Biochemist: A tryptophan on a strand stands out in this site, with a loop leucine and a helix arginine also on offer. The target is a DUF4160 domain-containing protein from Pseudomonadota, and the binder is an 82-residue minibinder.

The target sequence is: MPVVFRYKGIRFFFYSNEGSPLEPMHIHAESGDGEAKIWVMPQIAIANSCGYNRKQLAQLMQLVETHRSEIERAWNEHFRQDRQL

The starting binder, our first reference, is: DDEEEAEFEAALASSFIRLVWNAMQMIENEPERSKEIYELLESILKAMESNRPLFTVKLEKKSLEKLIKLVKELMEKVKKSQ

Predicted starting complex, target first:
Amino acid sequence: MPVVFRYKGIRFFFYSNEGSPLEPMHIHAESGDGEAKIWVMPQIAIANSCGYNRKQLAQLMQLVETHRSEIERAWNEHFRQDRQL
Amino acid sequence: DDEEEAEFEAALASSFIRLVWNAMQMIENEPERSKEIYELLESILKAMESNRPLFTVKLEKKSLEKLIKLVKELMEKVKKSQ
Repeated sequence: MPVVFRYKGIRFFFYSNEGSPLEPMHIHAESGDGEAKIWVMPQIAIANSCGYNRKQLAQLMQLVETHRSEIERAWNEHFRQDRQL
Repeated sequence: DDEEEAEFEAALASSFIRLVWNAMQMIENEPERSKEIYELLESILKAMESNRPLFTVKLEKKSLEKLIKLVKELMEKVKKSQ
């Protein structure tokens, strides 16, 4: 899956996902320091993480908040197969 | 720094509270999706449990543990309704 955006060596991207239909919209962050799965809608939350400390996780949540519109657009394009209207 | 920690924990706790509240609405309004709701609750539970070390403020830790207990109770209810 394509990278949605990058920030200082952190990649934010989607996996080709097979999870539960009700799982929240989410994005993955990965760098040399660690990895995290971050729910975006309806609320930003850390679904899981490895390697990141609390300060780094707070930064990741803020980056997701800052890029929310871009993430939502990319998610909808990935999830939606045909455009309507 | 202490203010930043409190803000982070409060925001995270608030996010989990809202996620659980949304799941409760689905239980009420969409009972035919019980298997999917169970899986969602399971995902929320795992996230909250993995996030325990992120909670250092006593009030927020208590809030998280209450929420974990609630989710476990909801999962039992949904499972019994299947």

Structural biologist: All the structures and outcomes here are computed predictions, not measurements, and real binding may differ.

Biochemist: Do aspartate in place of the binder's Glu5, tryptophan in place of Leu40 and isoleucine in place of Ala47 together reduce its affinity?

Structural biologist: Yes, predicted affinity falls sharply. In the reference, Glu5 on helix 1 forms a salt bridge with target Arg54. On helix 2, Leu40 meets target Leu22, and Ala47 nestles against the target's Trp39 and Ala47. The variant cannot be placed reliably. The larger side chains may crowd the interface, but no single substitution can be blamed.

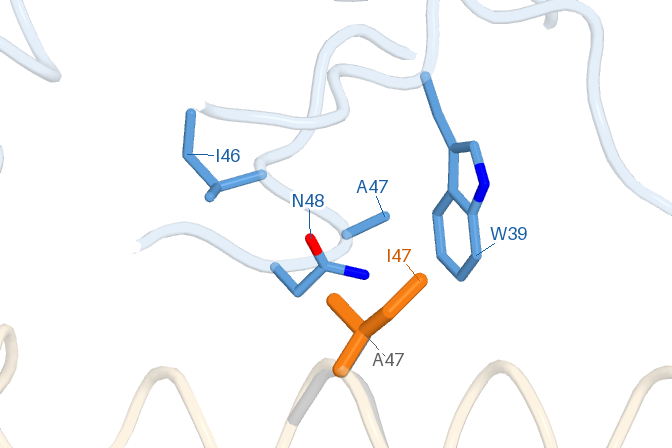
Isoleucine (orange) in place of binder Ala47 (gray), laid onto the earlier pose, with target Trp39, Ile46, Ala47 and Asn48 in blue. Here and below, any dashes link polar atoms that lie close in one sampled model; the text counts only contacts that most of the models share.

Biochemist: Is the variant with only methionine in place of Leu40 predicted to be the better binder?

Structural biologist: No, it is predicted to be worse. Methionine fails to keep leucine's contact with target Leu22, and several helix 1 contacts shift. A compact, branched side chain probably suits that loop better than a flexible one.

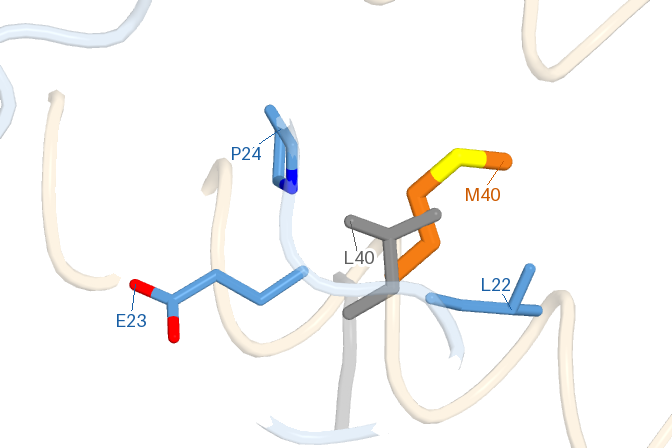
Methionine in place of binder Leu40, with target Leu22, Glu23 and Pro24.

Biochemist: Would glutamine in place of Arg18, arginine in place of Ile37 and methionine in place of Leu54 make any difference to binding?

Structural biologist: Yes, it should be far weaker, and no dependable arrangement emerges. In the reference, Arg18 on helix 1 lies against target Gln43. On helix 2, Ile37 grazes target Leu22, and Leu54 rests on target Arg54 and Leu57. A charge replacing the hydrophobic Ile37 could disturb packing, though the effects cannot be separated.

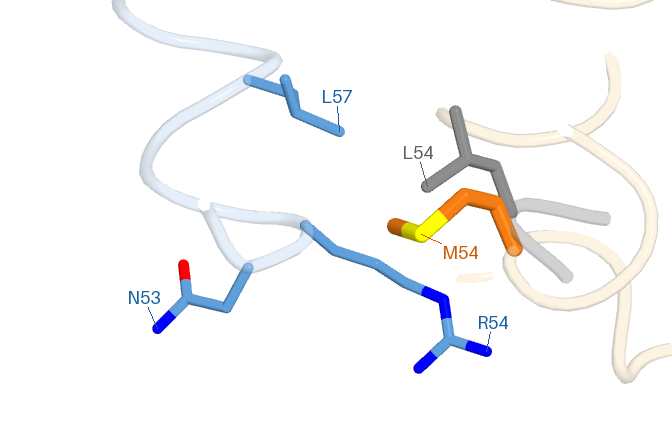
Methionine in place of binder Leu54, with target Asn53, Arg54 and Leu57.

Biochemist: Do aspartate in place of Glu5, lysine in place of Arg18 and arginine in place of Lys46 bring about stronger binding?

Structural biologist: Yes, stronger binding is predicted, and this variant becomes the reference. Each substitution preserves charge. Asp5 keeps the salt bridge to target Arg54, Lys18 still meets target Gln43, and position 46 on helix 2 has no lasting target contact either way. Binder Phe8 gains target Arg54 and loses Met61, while binder Ser15 loses target Gln43. These shifts don't clearly explain the gain or show which substitution matters.

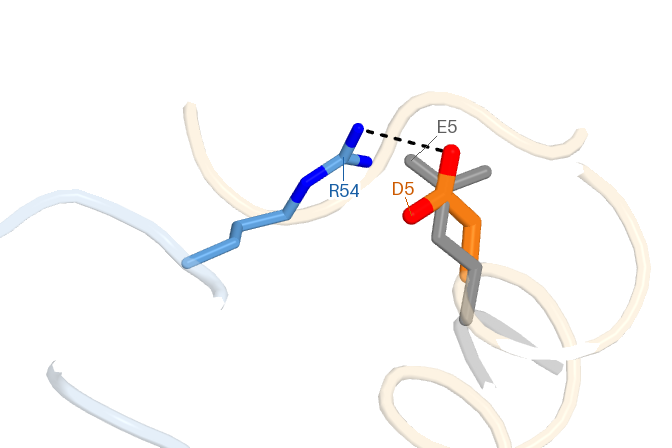
Aspartate in place of binder Glu5, with target Arg54.

Biochemist: Could aspartate in place of Glu39, on helix 2, weaken the interaction?

Structural biologist: Unlikely; it is expected to stay similar, so the reference stands. Glutamate only brushes target Ser20 and Pro21, and the shorter aspartate brushes just Ser20, which suggests a peripheral position. A new hydrogen bond from the backbone of binder Leu54 to target Arg54 brings no evident benefit.

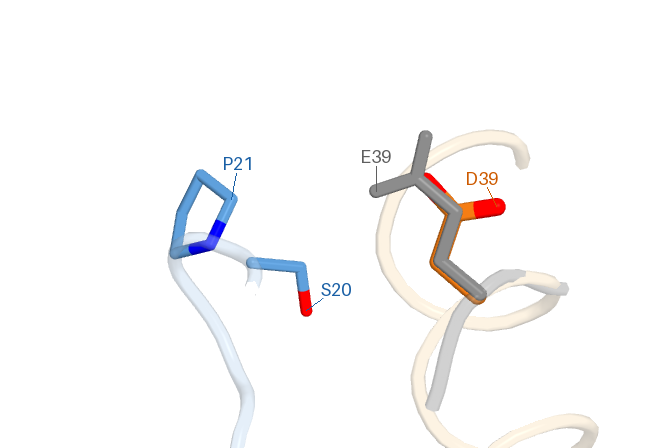
Aspartate in place of binder Glu39, with target Ser20 and Pro21.

Biochemist: Does histidine in place of Glu9, on helix 1, reduce affinity?

Structural biologist: Yes, it reduces the predicted affinity. In the reference, Glu9 forms a salt bridge with target Arg54. Histidine leans against that arginine instead, and binder Phe8 regains target Met61. The lost charge or an awkward fit of the ring could be responsible, and this variant alone cannot distinguish them.

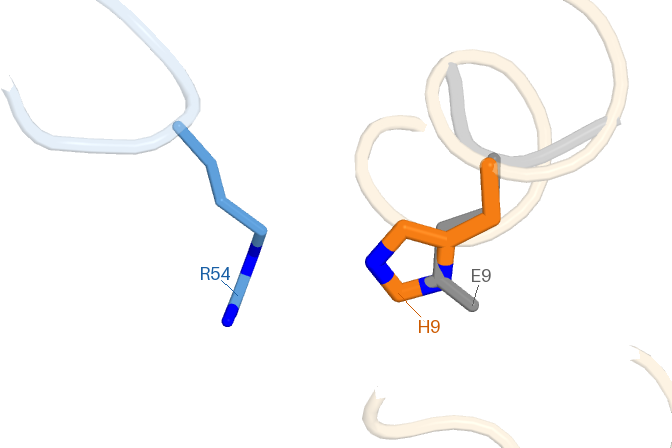
Histidine in place of binder Glu9, with target Arg54.

Biochemist: Is the variant with valine in place of Leu12, also on helix 1, predicted to bind better?

Structural biologist: No, it is predicted to be comparable, and leucine stays. Leu12 reaches target Ala45 and Met61, whereas the shorter valine makes no consistent contact, and binder Phe8 loses target Leu57. Those contacts appear dispensable here.

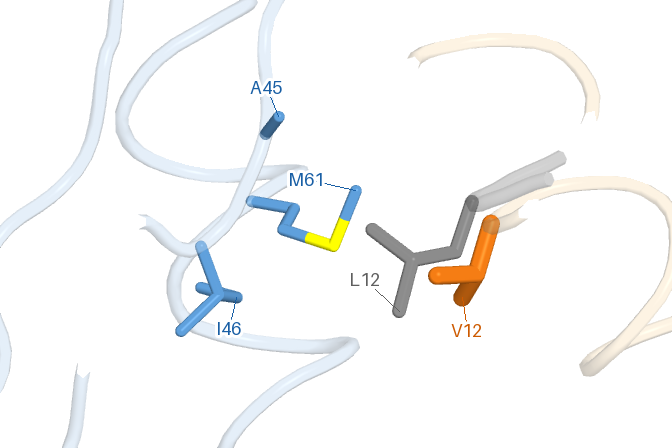
Valine in place of binder Leu12, with target Ala45, Ile46 and Met61.

Biochemist: Would glutamine in place of Leu19, further along that helix, leave the design binding any differently?

Structural biologist: Yes, far more weakly, according to the prediction. Leu19 sits against target Trp39, Pro42 and Gln43, and with glutamine there is no trustworthy placement. The tryptophan and proline rings offer a largely nonpolar surface, where an amide would probably shed water without finding enough hydrogen-bond partners.

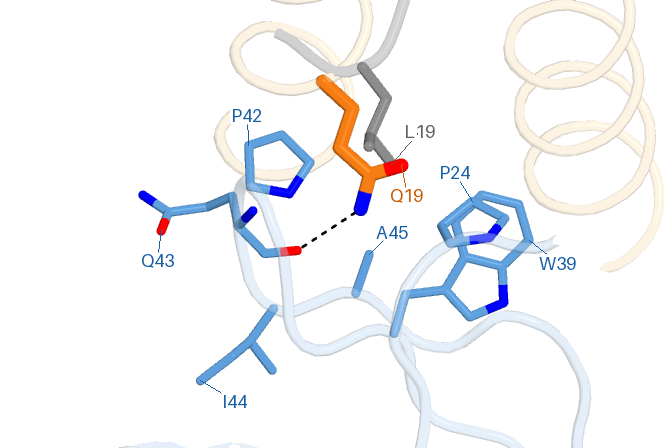
Glutamine in place of binder Leu19, with target residues including Trp39, Pro42 and Gln43.

Biochemist: Does phenylalanine in place of Leu12 bring about stronger binding?

Structural biologist: No, modelled binding weakens. The ring keeps target Met61 but trades Ala45 for Ile46. Binder Phe8 loses target Leu57, and binder Ser50 loses its hydrogen bond to the backbone of target Ala47. Since valine is tolerated, the likely trouble is extra bulk nudging the partners out of alignment.

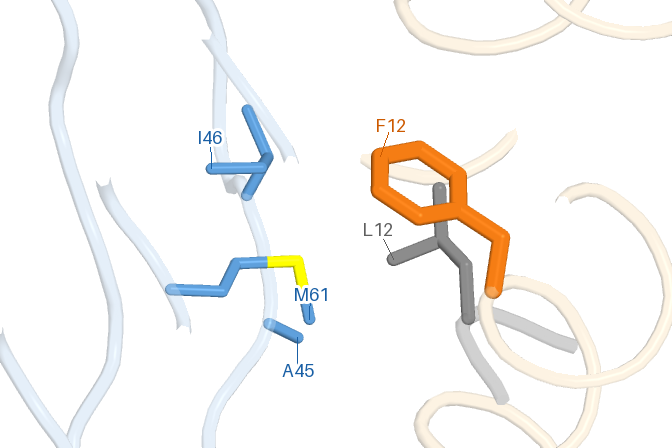
Phenylalanine in place of binder Leu12, with target Ala45, Ile46 and Met61.

Biochemist: Could tryptophan in place of the binder's Ala47 weaken the interaction?

Structural biologist: Yes, it is expected to weaken it greatly. Alanine's methyl group fits closely against the target's Trp39 and Ala47, and the variant yields no convincing complex. There is probably no room for an indole ring. That agrees with the earlier variant carrying isoleucine here, although it had other substitutions too.

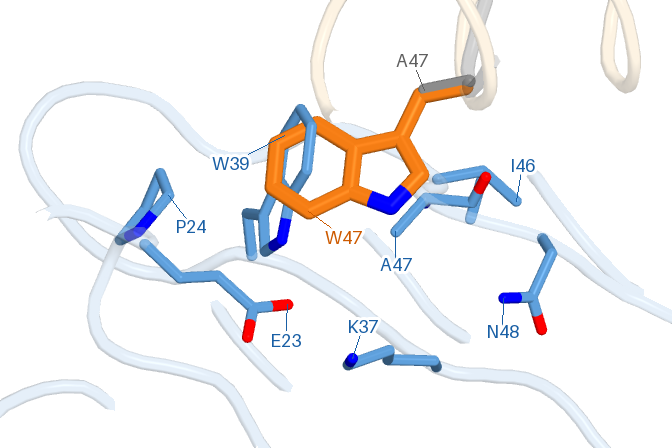
Tryptophan in place of binder Ala47, laid onto the earlier pose, with target residues including Trp39, Ala47 and Asn48.

Biochemist: Does lysine in place of the binder's Leu54 reduce affinity?

Structural biologist: No, predicted affinity stays about the same, and the reference is kept. Leucine's contacts with target Arg54 and Leu57 disappear, and lysine finds no regular partner. However, the binder adopts a different pose, so this doesn't show that the original interface accepts lysine.

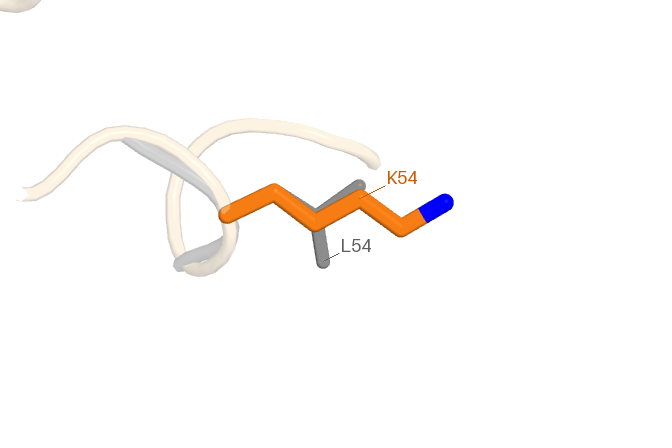
Lysine in place of binder Leu54, with the old binder laid onto the new pose and no target residue close enough to draw.

Biochemist: Is the variant with glycine in place of Ser50, on helix 2, predicted to be the better binder?

Structural biologist: No, it is predicted to be worse. Serine hydrogen-bonds to the backbone of target Ala47, and glycine holds no contact. Losing the hydroxyl plausibly costs that bond, and glycine's flexibility may also loosen the helix.

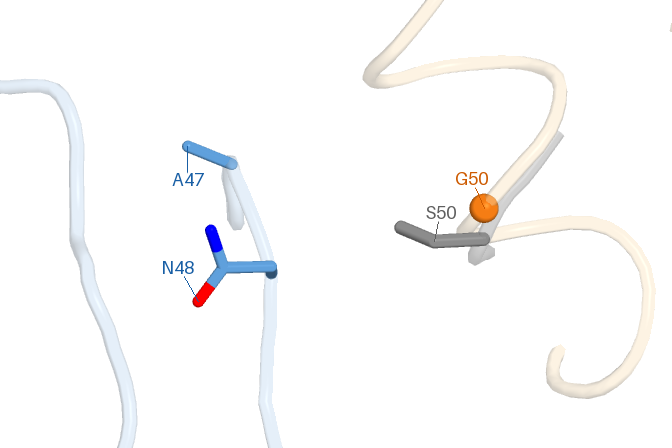
Glycine in place of binder Ser50, with target Ala47 and Asn48.

Biochemist: Would lysine in place of Phe8, on helix 1, change binding?

Structural biologist: Yes, computed binding is much weaker. Phe8 lies across Arg54, Leu57 and Ala58 on the target's helix, and with lysine the binder's position becomes uncertain. Lysine removes a broad nonpolar face and would put a positive charge near that arginine, both probably costly.

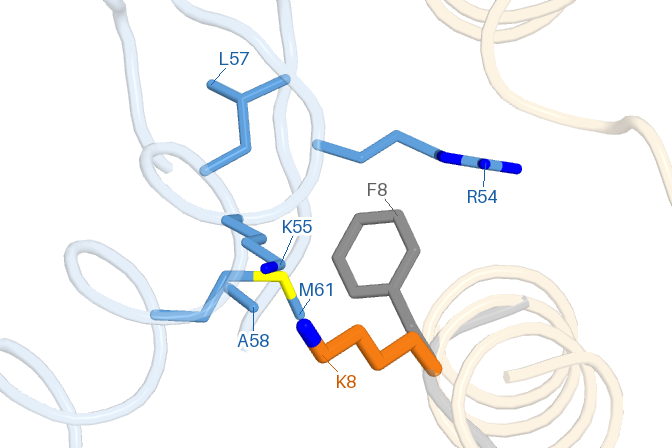
Lysine in place of binder Phe8, laid onto the earlier pose, with target Arg54, Lys55, Leu57, Ala58 and Met61.

Biochemist: Does proline in place of Leu19 bring about stronger binding?

Structural biologist: No, predicted binding drops steeply. The pose changes, and proline retains none of leucine's contacts with target Trp39, Pro42 and Gln43. Lacking a backbone amide hydrogen, it may distort helix 1. Like glutamine, it also removes leucine's hydrophobic reach.

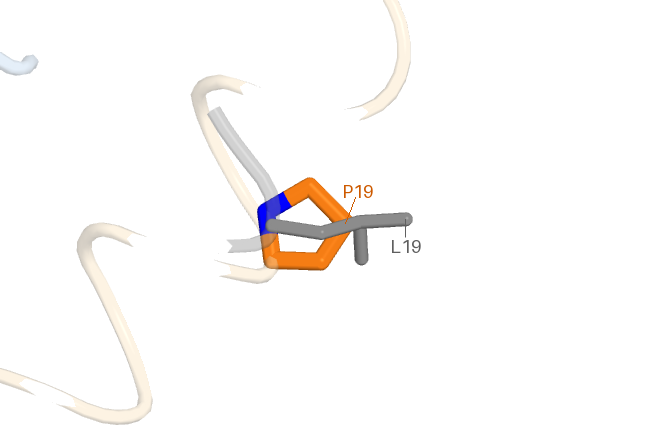
Proline in place of binder Leu19, with the old binder laid onto the new pose and no target residue near enough to draw.

Biochemist: Could glutamine in place of Glu9 weaken the interaction?

Structural biologist: Unlikely; it is predicted to strengthen it, and this becomes the reference. The salt bridge to target Arg54 gives way to a glancing touch, and binder Phe8 regains target Met61. Histidine also gives up the bridge and restores that contact, yet fares worse, so the contacts don't explain the gain. Perhaps a flexible amide fits where a ring does not.

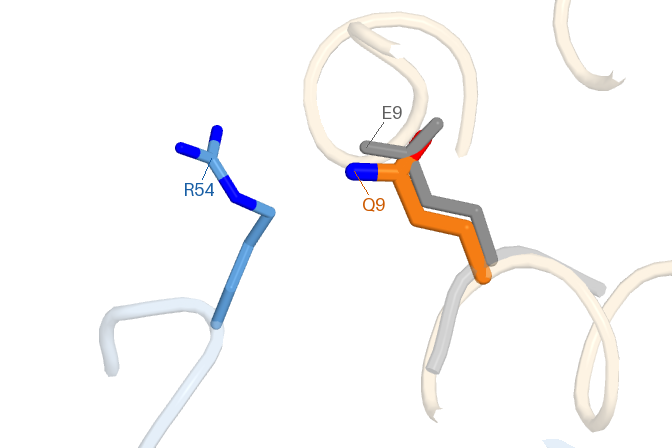
Glutamine in place of binder Glu9, with target Arg54.

Biochemist: Do lysine in place of Phe8, glutamate in place of Lys18 and tyrosine in place of Leu54 reduce affinity?

Structural biologist: Yes, the predicted loss is large, and no reliable complex emerges. In the reference, Phe8 spans target Arg54, Leu57, Ala58 and Met61, Lys18 meets target Gln43, and Leu54 touches target Arg54 and Leu57. Lysine at position 8 is very damaging alone and may suffice here, so this says little about the other substitutions.

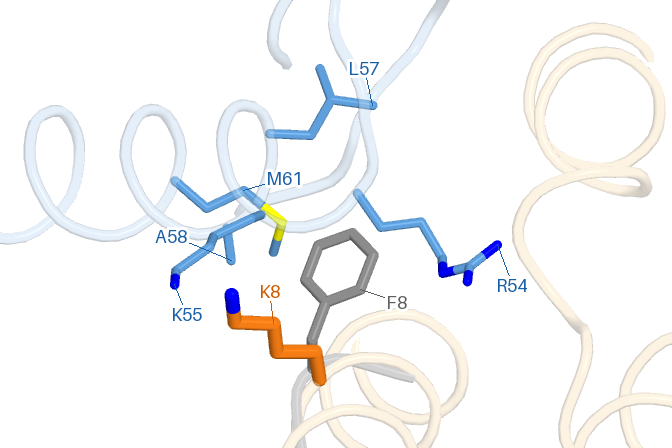
Lysine in place of binder Phe8 in the combined variant, laid onto the earlier pose, with target residues including Arg54, Leu57 and Met61.

Biochemist: Which design comes out best overall?

Structural biologist: The one carrying Asp5, Gln9, Lys18 and Arg46. It is predicted to bind far better than the start, with a confidently modelled interface.

Its sequence is: DDEEDAEFQAALASSFIKLVWNAMQMIENEPERSKEIYELLESILRAMESNRPLFTVKLEKKSLEKLIKLVKELMEKVKKSQ

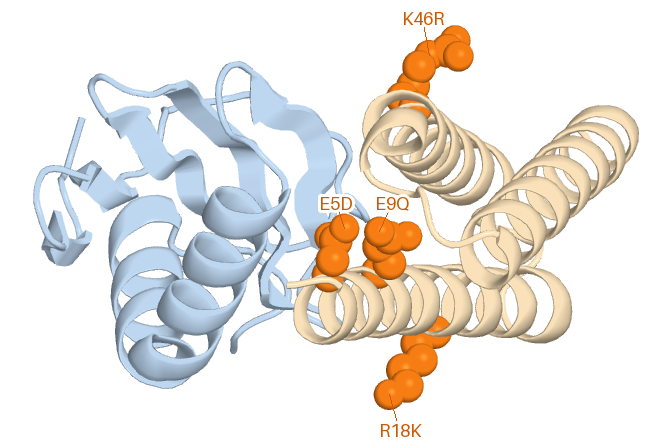
The whole final complex, with the target pale blue, the binder pale orange and side chains that differ from the start as orange spheres.

Biochemist: What does this target want from a binder?

Structural biologist: The predictions favor hydrophobic side chains sized to each patch: Phe8 against the target's helix, Leu19 and a small Ala47 around target Trp39, and Leu40 against target Leu22. They also favor Ser50 hydrogen-bonding to the target's strand backbone. Binder Ser15 and Asn51 bond to the target's backbone too, though their importance is untested.

Near target Arg54, the favored design keeps an acid at binder position 5 and a neutral glutamine at 9, so an extra salt bridge is not automatically a gain. Asp5, Lys18 and Arg46 are supported only as a set. On the binder, the predictions argue against lysine at 8, histidine at 9, aromatic bulk at 12 or 47, glutamine or proline at 19, methionine at 40 and glycine at 50.